The target is Peptidase E from Gammaproteobacteria.

Target sequence: MKLALVSDPNTEKGLAGIKYVLDAMGSSSKRIGYIASQPDSARDYYLPTQQMYSKLGDRLDCYLELEEGFNEASLKQLLDCDAIHLSGGDTYRFLKWLKYRDLLPVLHQYVTHGGALIGISAGAMIMTPSIDTAILCGDKNLVGLRDLSGLSLVPFHFVPHVSLVEKTSNMARELAAISADLLQVYFCGDNSSLVILDEDIVELGEPFPWVIN

Starting minibinder sequence: SISEELEEMTEAELRTFLSAVLQAEAYKRYNRLGLLSNSIYDFSPDNDPEVQALKSMTPEQIREALRKHLQ

Co-folded model of the target and the binder:
């Protein structure tokens, strides 16, 4: 199993997490598939991401959109890639459409067969047992999603965009209000990331855990 | 101000806030000392003396501790 959980890929340690997981797959150029979290007709998020992988020596080759542009041929091409990039954006909207297309079992099987997942913010939270922590990032459930369960590829939850220096009373109020059975939570500031290689965790930067209760 | 916000928080909110601060500091300390061989999987905050002491603190003691940690 090869996963990268990234807060912000535009930071040194965010990008380093992506490079770390791709380097673990060997030295050859990788083909990367991209799943958009919502429609992006101007490619405002895809094109900068494509440039980022190009600078690493890899190709962002396949684009899958879940709402307006979904098709099985694009999905088949995506699943042939060495890794799949799960974009940032609206976490509730992204998870709703992944569930609508029945892609969670597909992505789980992809990882089990040796594919890597690279999750950015929303995409990283989706790899965990649930997106209950998305409220801590200011995300709101504007799509009426009731089942917040994710891929459950790791036993911990993930909160991007949070550092030790930026702890606030607002975050504490939101954490105290969360009633989900959270076992462990990783907080990851923007200049931090996590790489999962089978049973091992590689921490880049200063991610930190929180045990609720 | 942070001091004004602490006065308005419930006891549960105060305990959650200080728990987060103490666990983060304990994790950073244990990691720096080489006590965590596999990151979160080896982290047991219940073994940390400061995290355990939180359980017996009053709300005013928690506010005072938070004021010190957040300065």
């Amino acid at each position: 199993m090869k996963l990268a959980l990234v807060s912000d890929p535009n930071t040194e340690k965010g990008l380093a997490g992506i490079k770390y997981v791709l380097d673990a797959m060997g030295s050859s150029s990788k083909r990367i598939g991209y799943i958009a979290s919502q429609p992006d007709s101007a490619r405002d998020y895809y094109l900068p991401t494509q440039q980022m992988y190009s600078k690493l020596g890899d190709r962002l080759d396949c684009y899958l959109e879940l709402e307006e542009g979904f098709n099985e041929a694009s999905l088949k091409q995506l699943l042939d890639c060495d890794a799949i990039h799960l974009s940032g954006g609206d976490t509730y909207r992204f998870l709703k459409w992944l569930k609508y297309r029945d892609l969670l079992p597909v992505l789980h099987q992809y990882v089990t067969h040796g594919g890597a997942l690279i999750g950015i913010s929303a995409g990283a939270m989706i790899m965990t047992p649930s997106i209950d922590t998305a409220i801590l990032c200011g995300d709101k459930n504007l799509v009426g999603l009731r089942d917040l369960s994710g891929l459950s590829l790791v036993p911990f939850h993930f909160v991007p965009h949070v550092s030790l220096v930026e702890k606030t009373s607002n975050m504490a109020r939101e954490l105290a209000a969360i009633s989900a059975d959270l076992l462990q939570v990783y907080f990851c500031g923007d200049n931090s990331s996590l790489v999962i290689l089978d049973e091992d965790i590689v921490e880049l930067g200063e991610p930190f855990p929180w045990v609720i209760n | 101000s942070i001091s004004e916000e602490l006065e308005e928080m419930t006891e549960a909110e105060l305990r959650t806030f200080l728990s987060a601060v103490l666990q983060a500091e304990a994790y950073k300390r244990y990691n720096r000392l080489g006590l965590l061989s596999n990151s979160i999987y080896d982290f047991s905050p219940d073994n940390d003396p400061e995290v355990q002491a939180l359980k017996s603190m009053t709300p005013e003691q928690i506010r005072e501790a938070l004021r010190k940690h957040l300065q």

Every structure and every verdict on binding here comes from computation, not measurement.

The first round places A12I on the binder, and predicted binding is flat against the starting design. Position 12, in the binder's second helix, only grazes target A176, whether it holds alanine or isoleucine. The larger side chain finds no new partner, and the starting design remains the parent, the best design so far, on which the next swap is made.

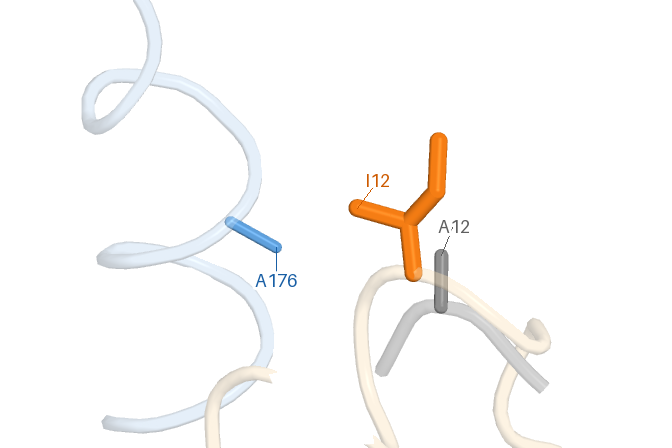
A12I beside target A176, with the old side chain in gray, the new one in orange and target residues in blue. In every panel, a dashed line is a polar contact in that particular model; a bond that most other predictions lack is treated as absent in the text.

Grafting M9R onto the parent loosens its modelled grip on the target. Methionine, in the loop ahead of the binder's second helix, rests against target S169, whereas the arginine cannot be placed with confidence. A positive charge near target R173 may be unwelcome, though so uncertain a placement leaves that a guess. The methionine stays.

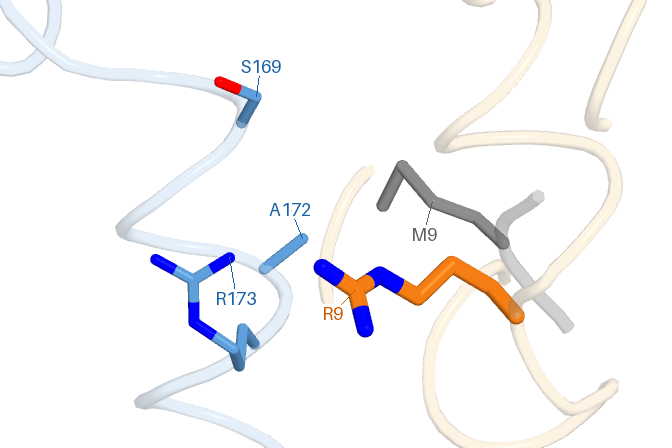
M9R with target S169, A172 and R173.

A20I in the binder is expected to raise affinity greatly. From the middle of the second helix, alanine reaches only target W210. Isoleucine keeps that contact and extends to target A172, F187 and F208, apparently filling a hydrophobic hollow too roomy for a methyl group. Burying a branched hydrocarbon among aromatic rings is generally favorable, and the design improves even though binder K28 loses its salt bridge to target E206. This variant becomes the parent.

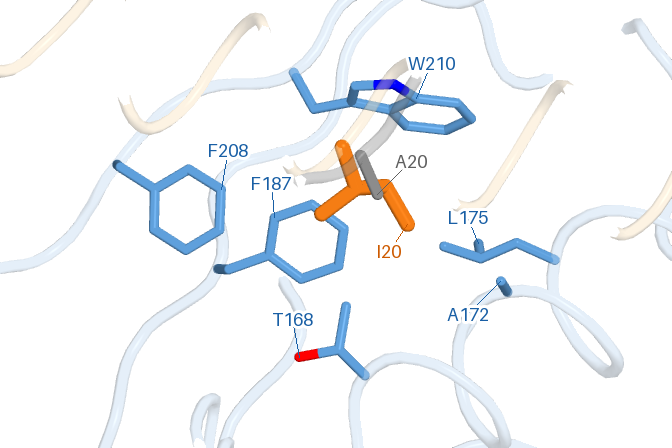
A20I among target T168, A172, L175, F187, F208 and W210.

T16V rates as neutral for predicted binding. Threonine, a helical turn from binder I20, lies against target A172 and W210. Valine has nearly the same shape, keeps both partners and adds target A176, while binder I20 slips away from target A172. The hydroxyl seems dispensable, but removing it brings no advantage, and the parent stands.

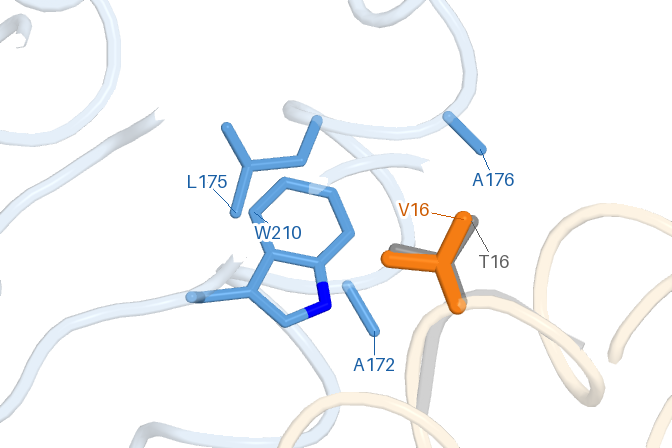
T16V with target A172, L175, A176 and W210.

With E5M on the binder, computed binding is down against the parent. The glutamate, in the first helix, forms a hydrogen bond to target S169 and a salt bridge to target R173. Methionine merely leans on the serine. A long nonpolar chain looks poorly matched to this polar patch, although this round alone cannot separate the cost of losing glutamate from that of adding methionine. The swap is dropped.

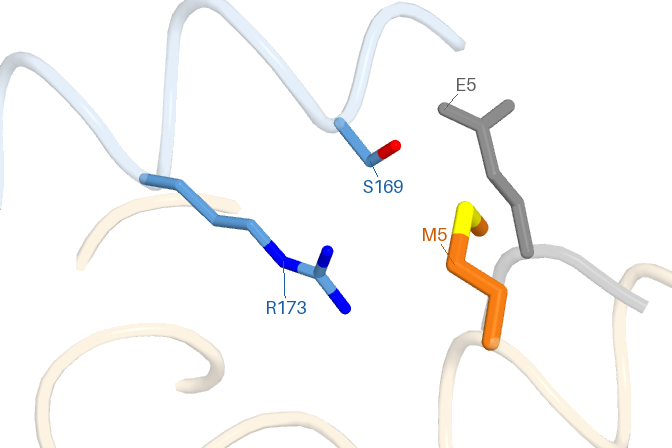
E5M beside target S169 and R173.

Grafting A24R onto the parent improves its predicted grip. This second-helix position touches target F208 both before and after the swap. Arginine can lay its long stem and flat guanidinium group against an aromatic ring, offering more surface than alanine, but no new partner or salt bridge appears, so the contacts do not establish the cause. The parent now carries A20I and A24R.

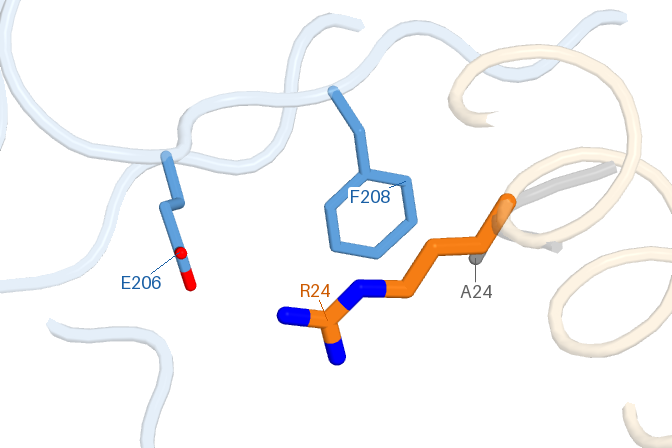
A24R with target E206 and F208.

S19W and N38L together are expected to lower affinity sharply. In the binder's second helix, S19 forms a hydrogen bond to target W210, which tryptophan trades for bulk contact with target W210 and N213. At binder loop position 38, leucine preserves the main-chain hydrogen bond to target I201. Binder M9 also parts from target S169. The lost serine bond is a plausible cost, but neither swap can be blamed alone, and both are discarded.

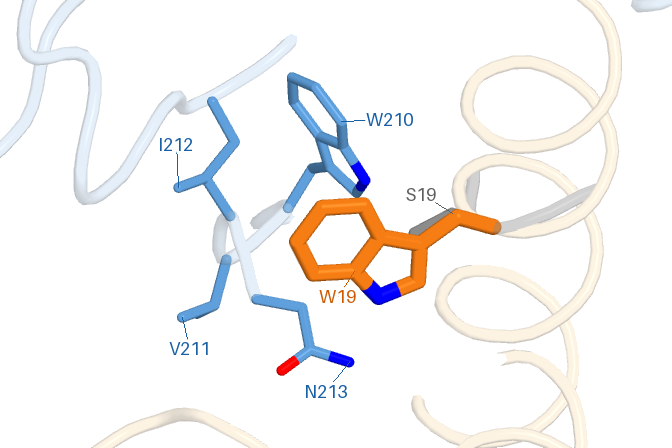
S19W with target W210, V211, I212 and N213.

F43T counts as neutral for modelled binding. The phenylalanine, in the binder's third helix, spreads across target F156, Q184, Y186 and P209, while threonine meets only target V211. That so much contact can go without a clear penalty suggests the ring contributes less than its footprint implies. The parent is unchanged.

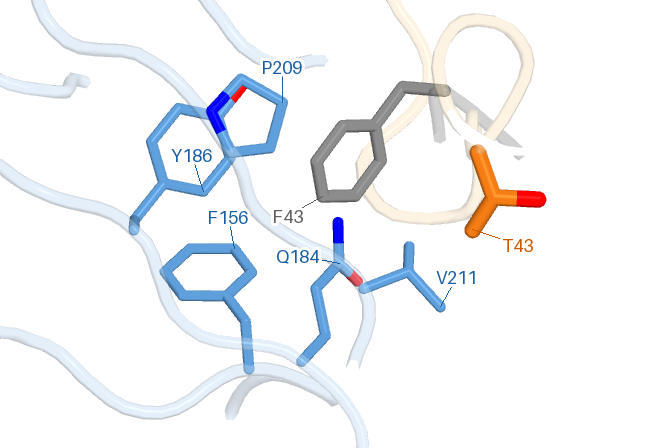
F43T among target F156, Q184, Y186, P209 and V211.

R24T on the binder sends predicted binding down. Threonine leaves target F208 and settles against target L164 and K167. Its neighbors are affected too: binder I20 loses target F187 and F208, and binder Y27 no longer rests against target E203. A short side chain branched close to the backbone may seat the helix differently, drawing it off the aromatic patch. Arginine, which outranks both alanine and threonine here, is kept.

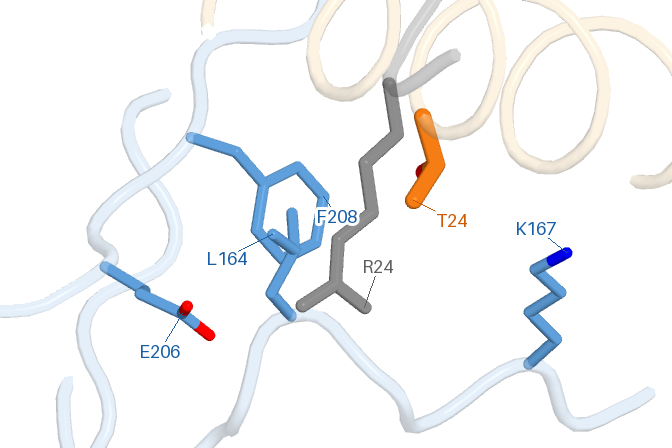
R24T with target L164, K167, E206 and F208.

Grafting E5A onto the parent leaves its computed grip about the same. The glutamate's hydrogen bond to target S169 and salt bridge to target R173 give way to a backbone hydrogen bond with that arginine. Since alanine is tolerated where methionine, on an earlier parent, is not, the negative charge seems inessential. The backbone bond may compensate, or methionine may carry a penalty of its own. The parent retains E5.

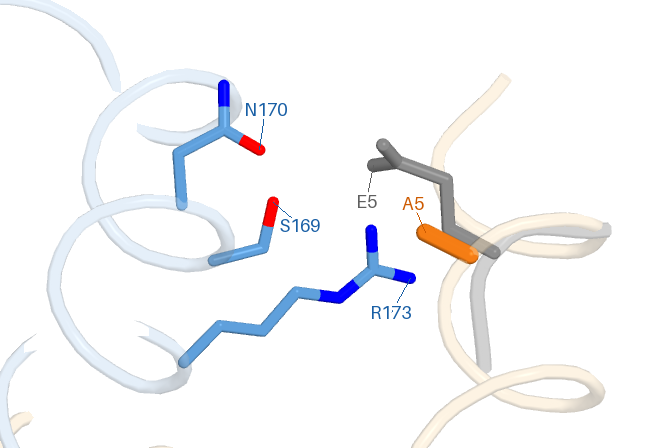
E5A with target S169, N170 and R173.

I40L in the binder is expected to leave affinity intact. In this loop, either isomer nestles against target P155, I196, E199 and I201 and makes a main-chain hydrogen bond to E199. Leucine also reaches target F156, but binder F43 withdraws from target F156, Q184 and Y186. The two binder side chains may be sharing one surface, so that a gain for one is a loss for the other. Isoleucine stays.

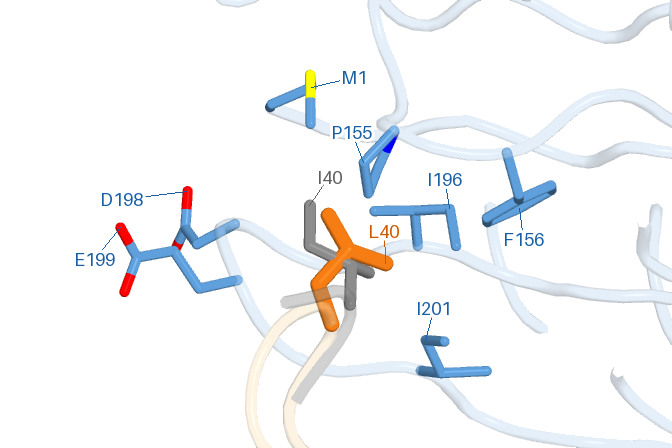
I40L among target P155, F156, I196, E199 and I201.

T16V, now tried on the parent that carries R24, is again neutral for predicted binding. As before, valine keeps the threonine's contacts with target A172 and W210 and adds target A176. Agreement across both backgrounds suggests that this site is indifferent to a hydroxyl or a methyl on the same small frame. The swap is not carried forward.

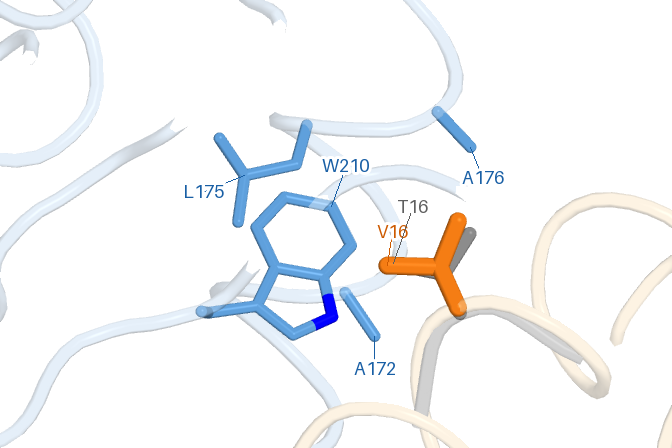
T16V beside target A172, L175, A176 and W210.

With F43E on the binder, modelled binding is flat. The ring's contacts with target F156, Q184, Y186 and P209 dwindle to a glancing touch between glutamate and Q184, and binder I40 loses target I201. A small polar residue and a charged one have now each stood in for phenylalanine, which argues that this position bears little load. The parent keeps F43.

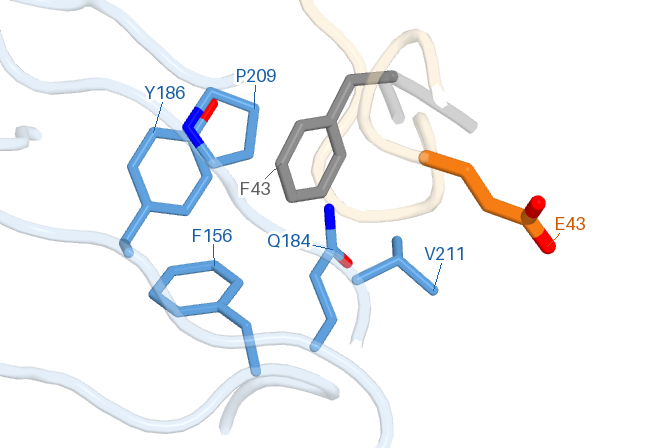
F43E with target F156, Q184, Y186, P209 and V211.

Grafting Y41R onto the parent makes no clear difference to its predicted grip. The tyrosine, in the loop ahead of the binder's third helix, lies against target P155 and E199. Arginine only brushes the proline and forms no salt bridge with the glutamate, a reminder that nearby opposite charges need not pair. The ring appears replaceable, but the parent stands.

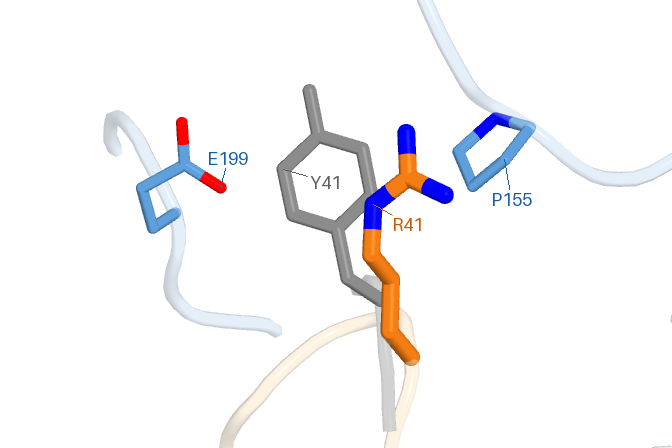
Y41R beside target P155 and E199.

P45H and L70Y together are expected to raise affinity by a wide margin. In the parent, neither binder residue has a lasting contact with the target. Histidine, in the third helix, now sits against target P209 and forms a hydrogen bond to its backbone, which proline, having no donor, cannot do. Tyrosine, in the fifth helix, just skims target T168. Meanwhile binder I20 gains target T168 and M171, and binder F43 exchanges target Y186 for V211. The histidine bond is the most visible explanation, but a better seat for I20 may matter too, and the credit belongs to the pair. Both swaps join the parent.

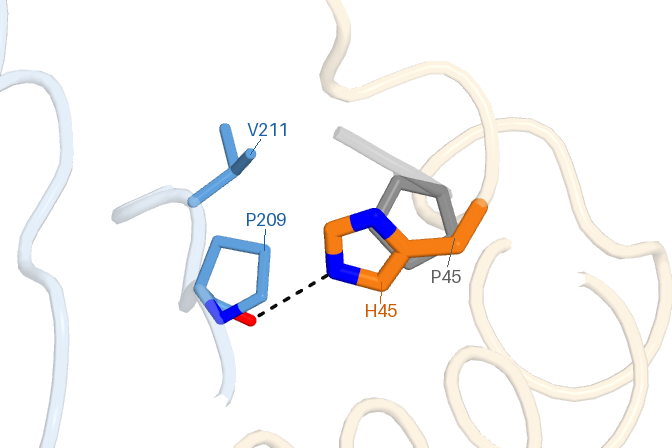
P45H with target P209 and V211.

S19N comes out a loser for predicted binding. Asparagine forms a hydrogen bond to target W210 just as serine does, but next door binder I20 loses target M171 and F187. The larger side chain may keep its bond only by nudging the helix away from the hydrophobic hollow. A preference for a small residue would also fit the earlier pair containing tryptophan. Serine stays.

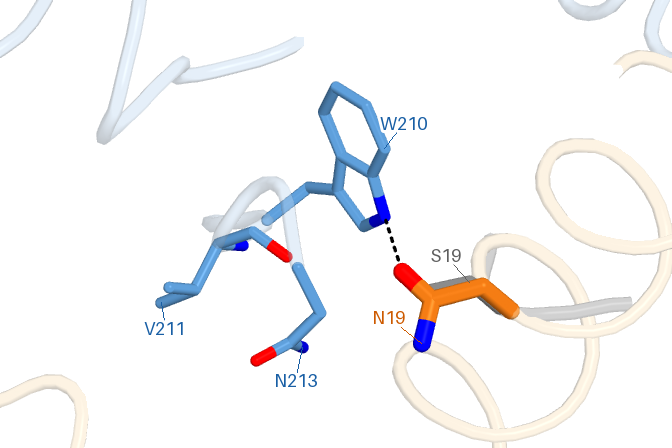
S19N with target W210, V211 and N213.

With E13F and N38I on the binder, computed binding is far down. In the second helix, glutamate lies along target R173, and phenylalanine widens that contact to target S169 and A172. However, binder E5 loses its hydrogen bond to target S169, binder M9 leaves target R173, and binder I20 leaves target M171, so the ring may be crowding its neighbors. Isoleucine at binder position 38 keeps the main-chain bond to target I201. Both pairs that put a hydrophobic residue there fare badly, which casts suspicion on that change without isolating it. Neither swap is kept.

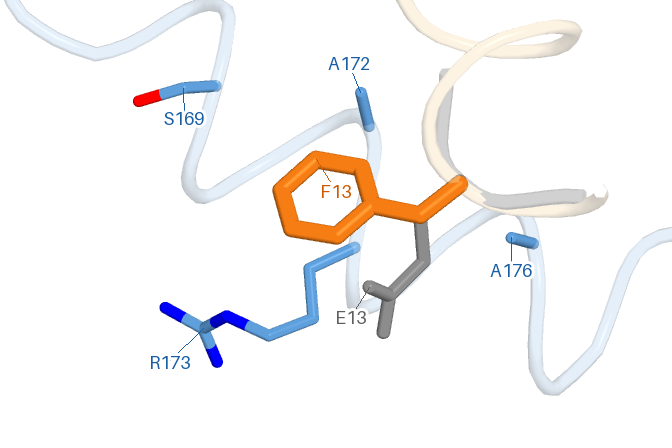
E13F with target S169, A172, R173 and A176.

Grafting I20V and Q23M onto the parent loosens its predicted grip. Valine, a carbon smaller than isoleucine, holds target M171, F208 and W210 but falls short of T168, A172 and F187. Further along the binder's second helix, methionine keeps the glutamine's contacts with target W210 and V211 and adds F208, but forfeits the hydrogen bond to the V211 backbone. An underfilled hollow, the missing bond or both could explain the decline, and the parent stands.

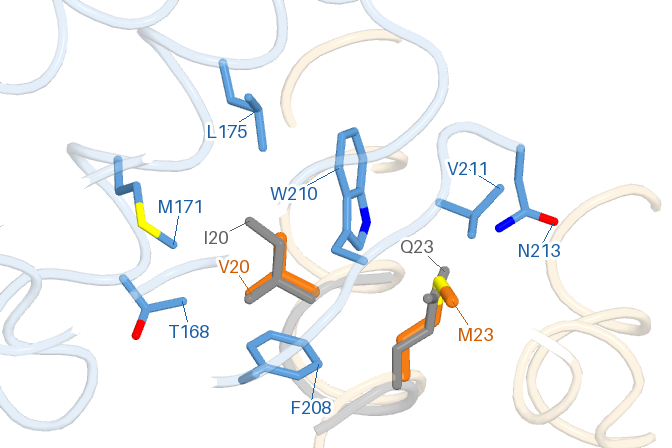
I20V and Q23M among target T168, M171, F208, W210 and V211.

The best design overall carries A20I, A24R, P45H and L70Y. It is predicted to bind far better than the starting design, and its interface is modelled with confidence.

Final minibinder sequence: SISEELEEMTEAELRTFLSIVLQREAYKRYNRLGLLSNSIYDFSHDNDPEVQALKSMTPEQIREALRKHYQ

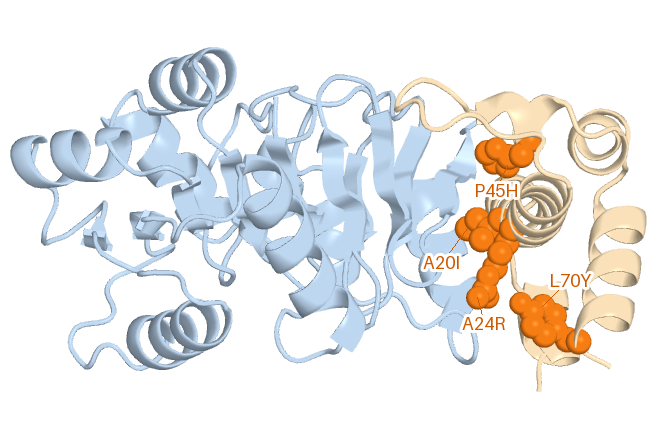
The whole final complex, with the target in pale blue, the binder in pale orange and the side chains that differ from the start as orange spheres.

The predictions favor, above all, a binder whose second helix sits snugly on the hydrophobic patch formed by target M171, A172, F187, F208 and W210. Binder position 20 wants a nonpolar side chain large enough to fill it: isoleucine far outranks alanine, and valine loses ground in the one pair where it appears. At binder position 24, arginine against target F208 is preferred to alanine or threonine.

Around that center, the favored design makes hydrogen bonds: binder S19 to target W210, and binder Q23, H45 and N38 to the target backbone at V211, P209 and I201 respectively. Small serine is preferred to asparagine at 19. The evidence for the other three comes from paired swaps, and H45 earns its place only together with Y70. Binder F17 and Y27 also lie in the interface but are untested.

The predictions allow more freedom at binder positions 12, 16, 40, 41 and 43, where the swaps tried change little, and position 5 accepts glutamate or alanine. They argue against methionine at 5 and arginine at 9, and most strongly against pairing a large aromatic residue at 13 or 19 with a hydrophobic one at 38. Added bulk appears useful on this target where there is room for it, and costly where it disturbs the seating of binder I20.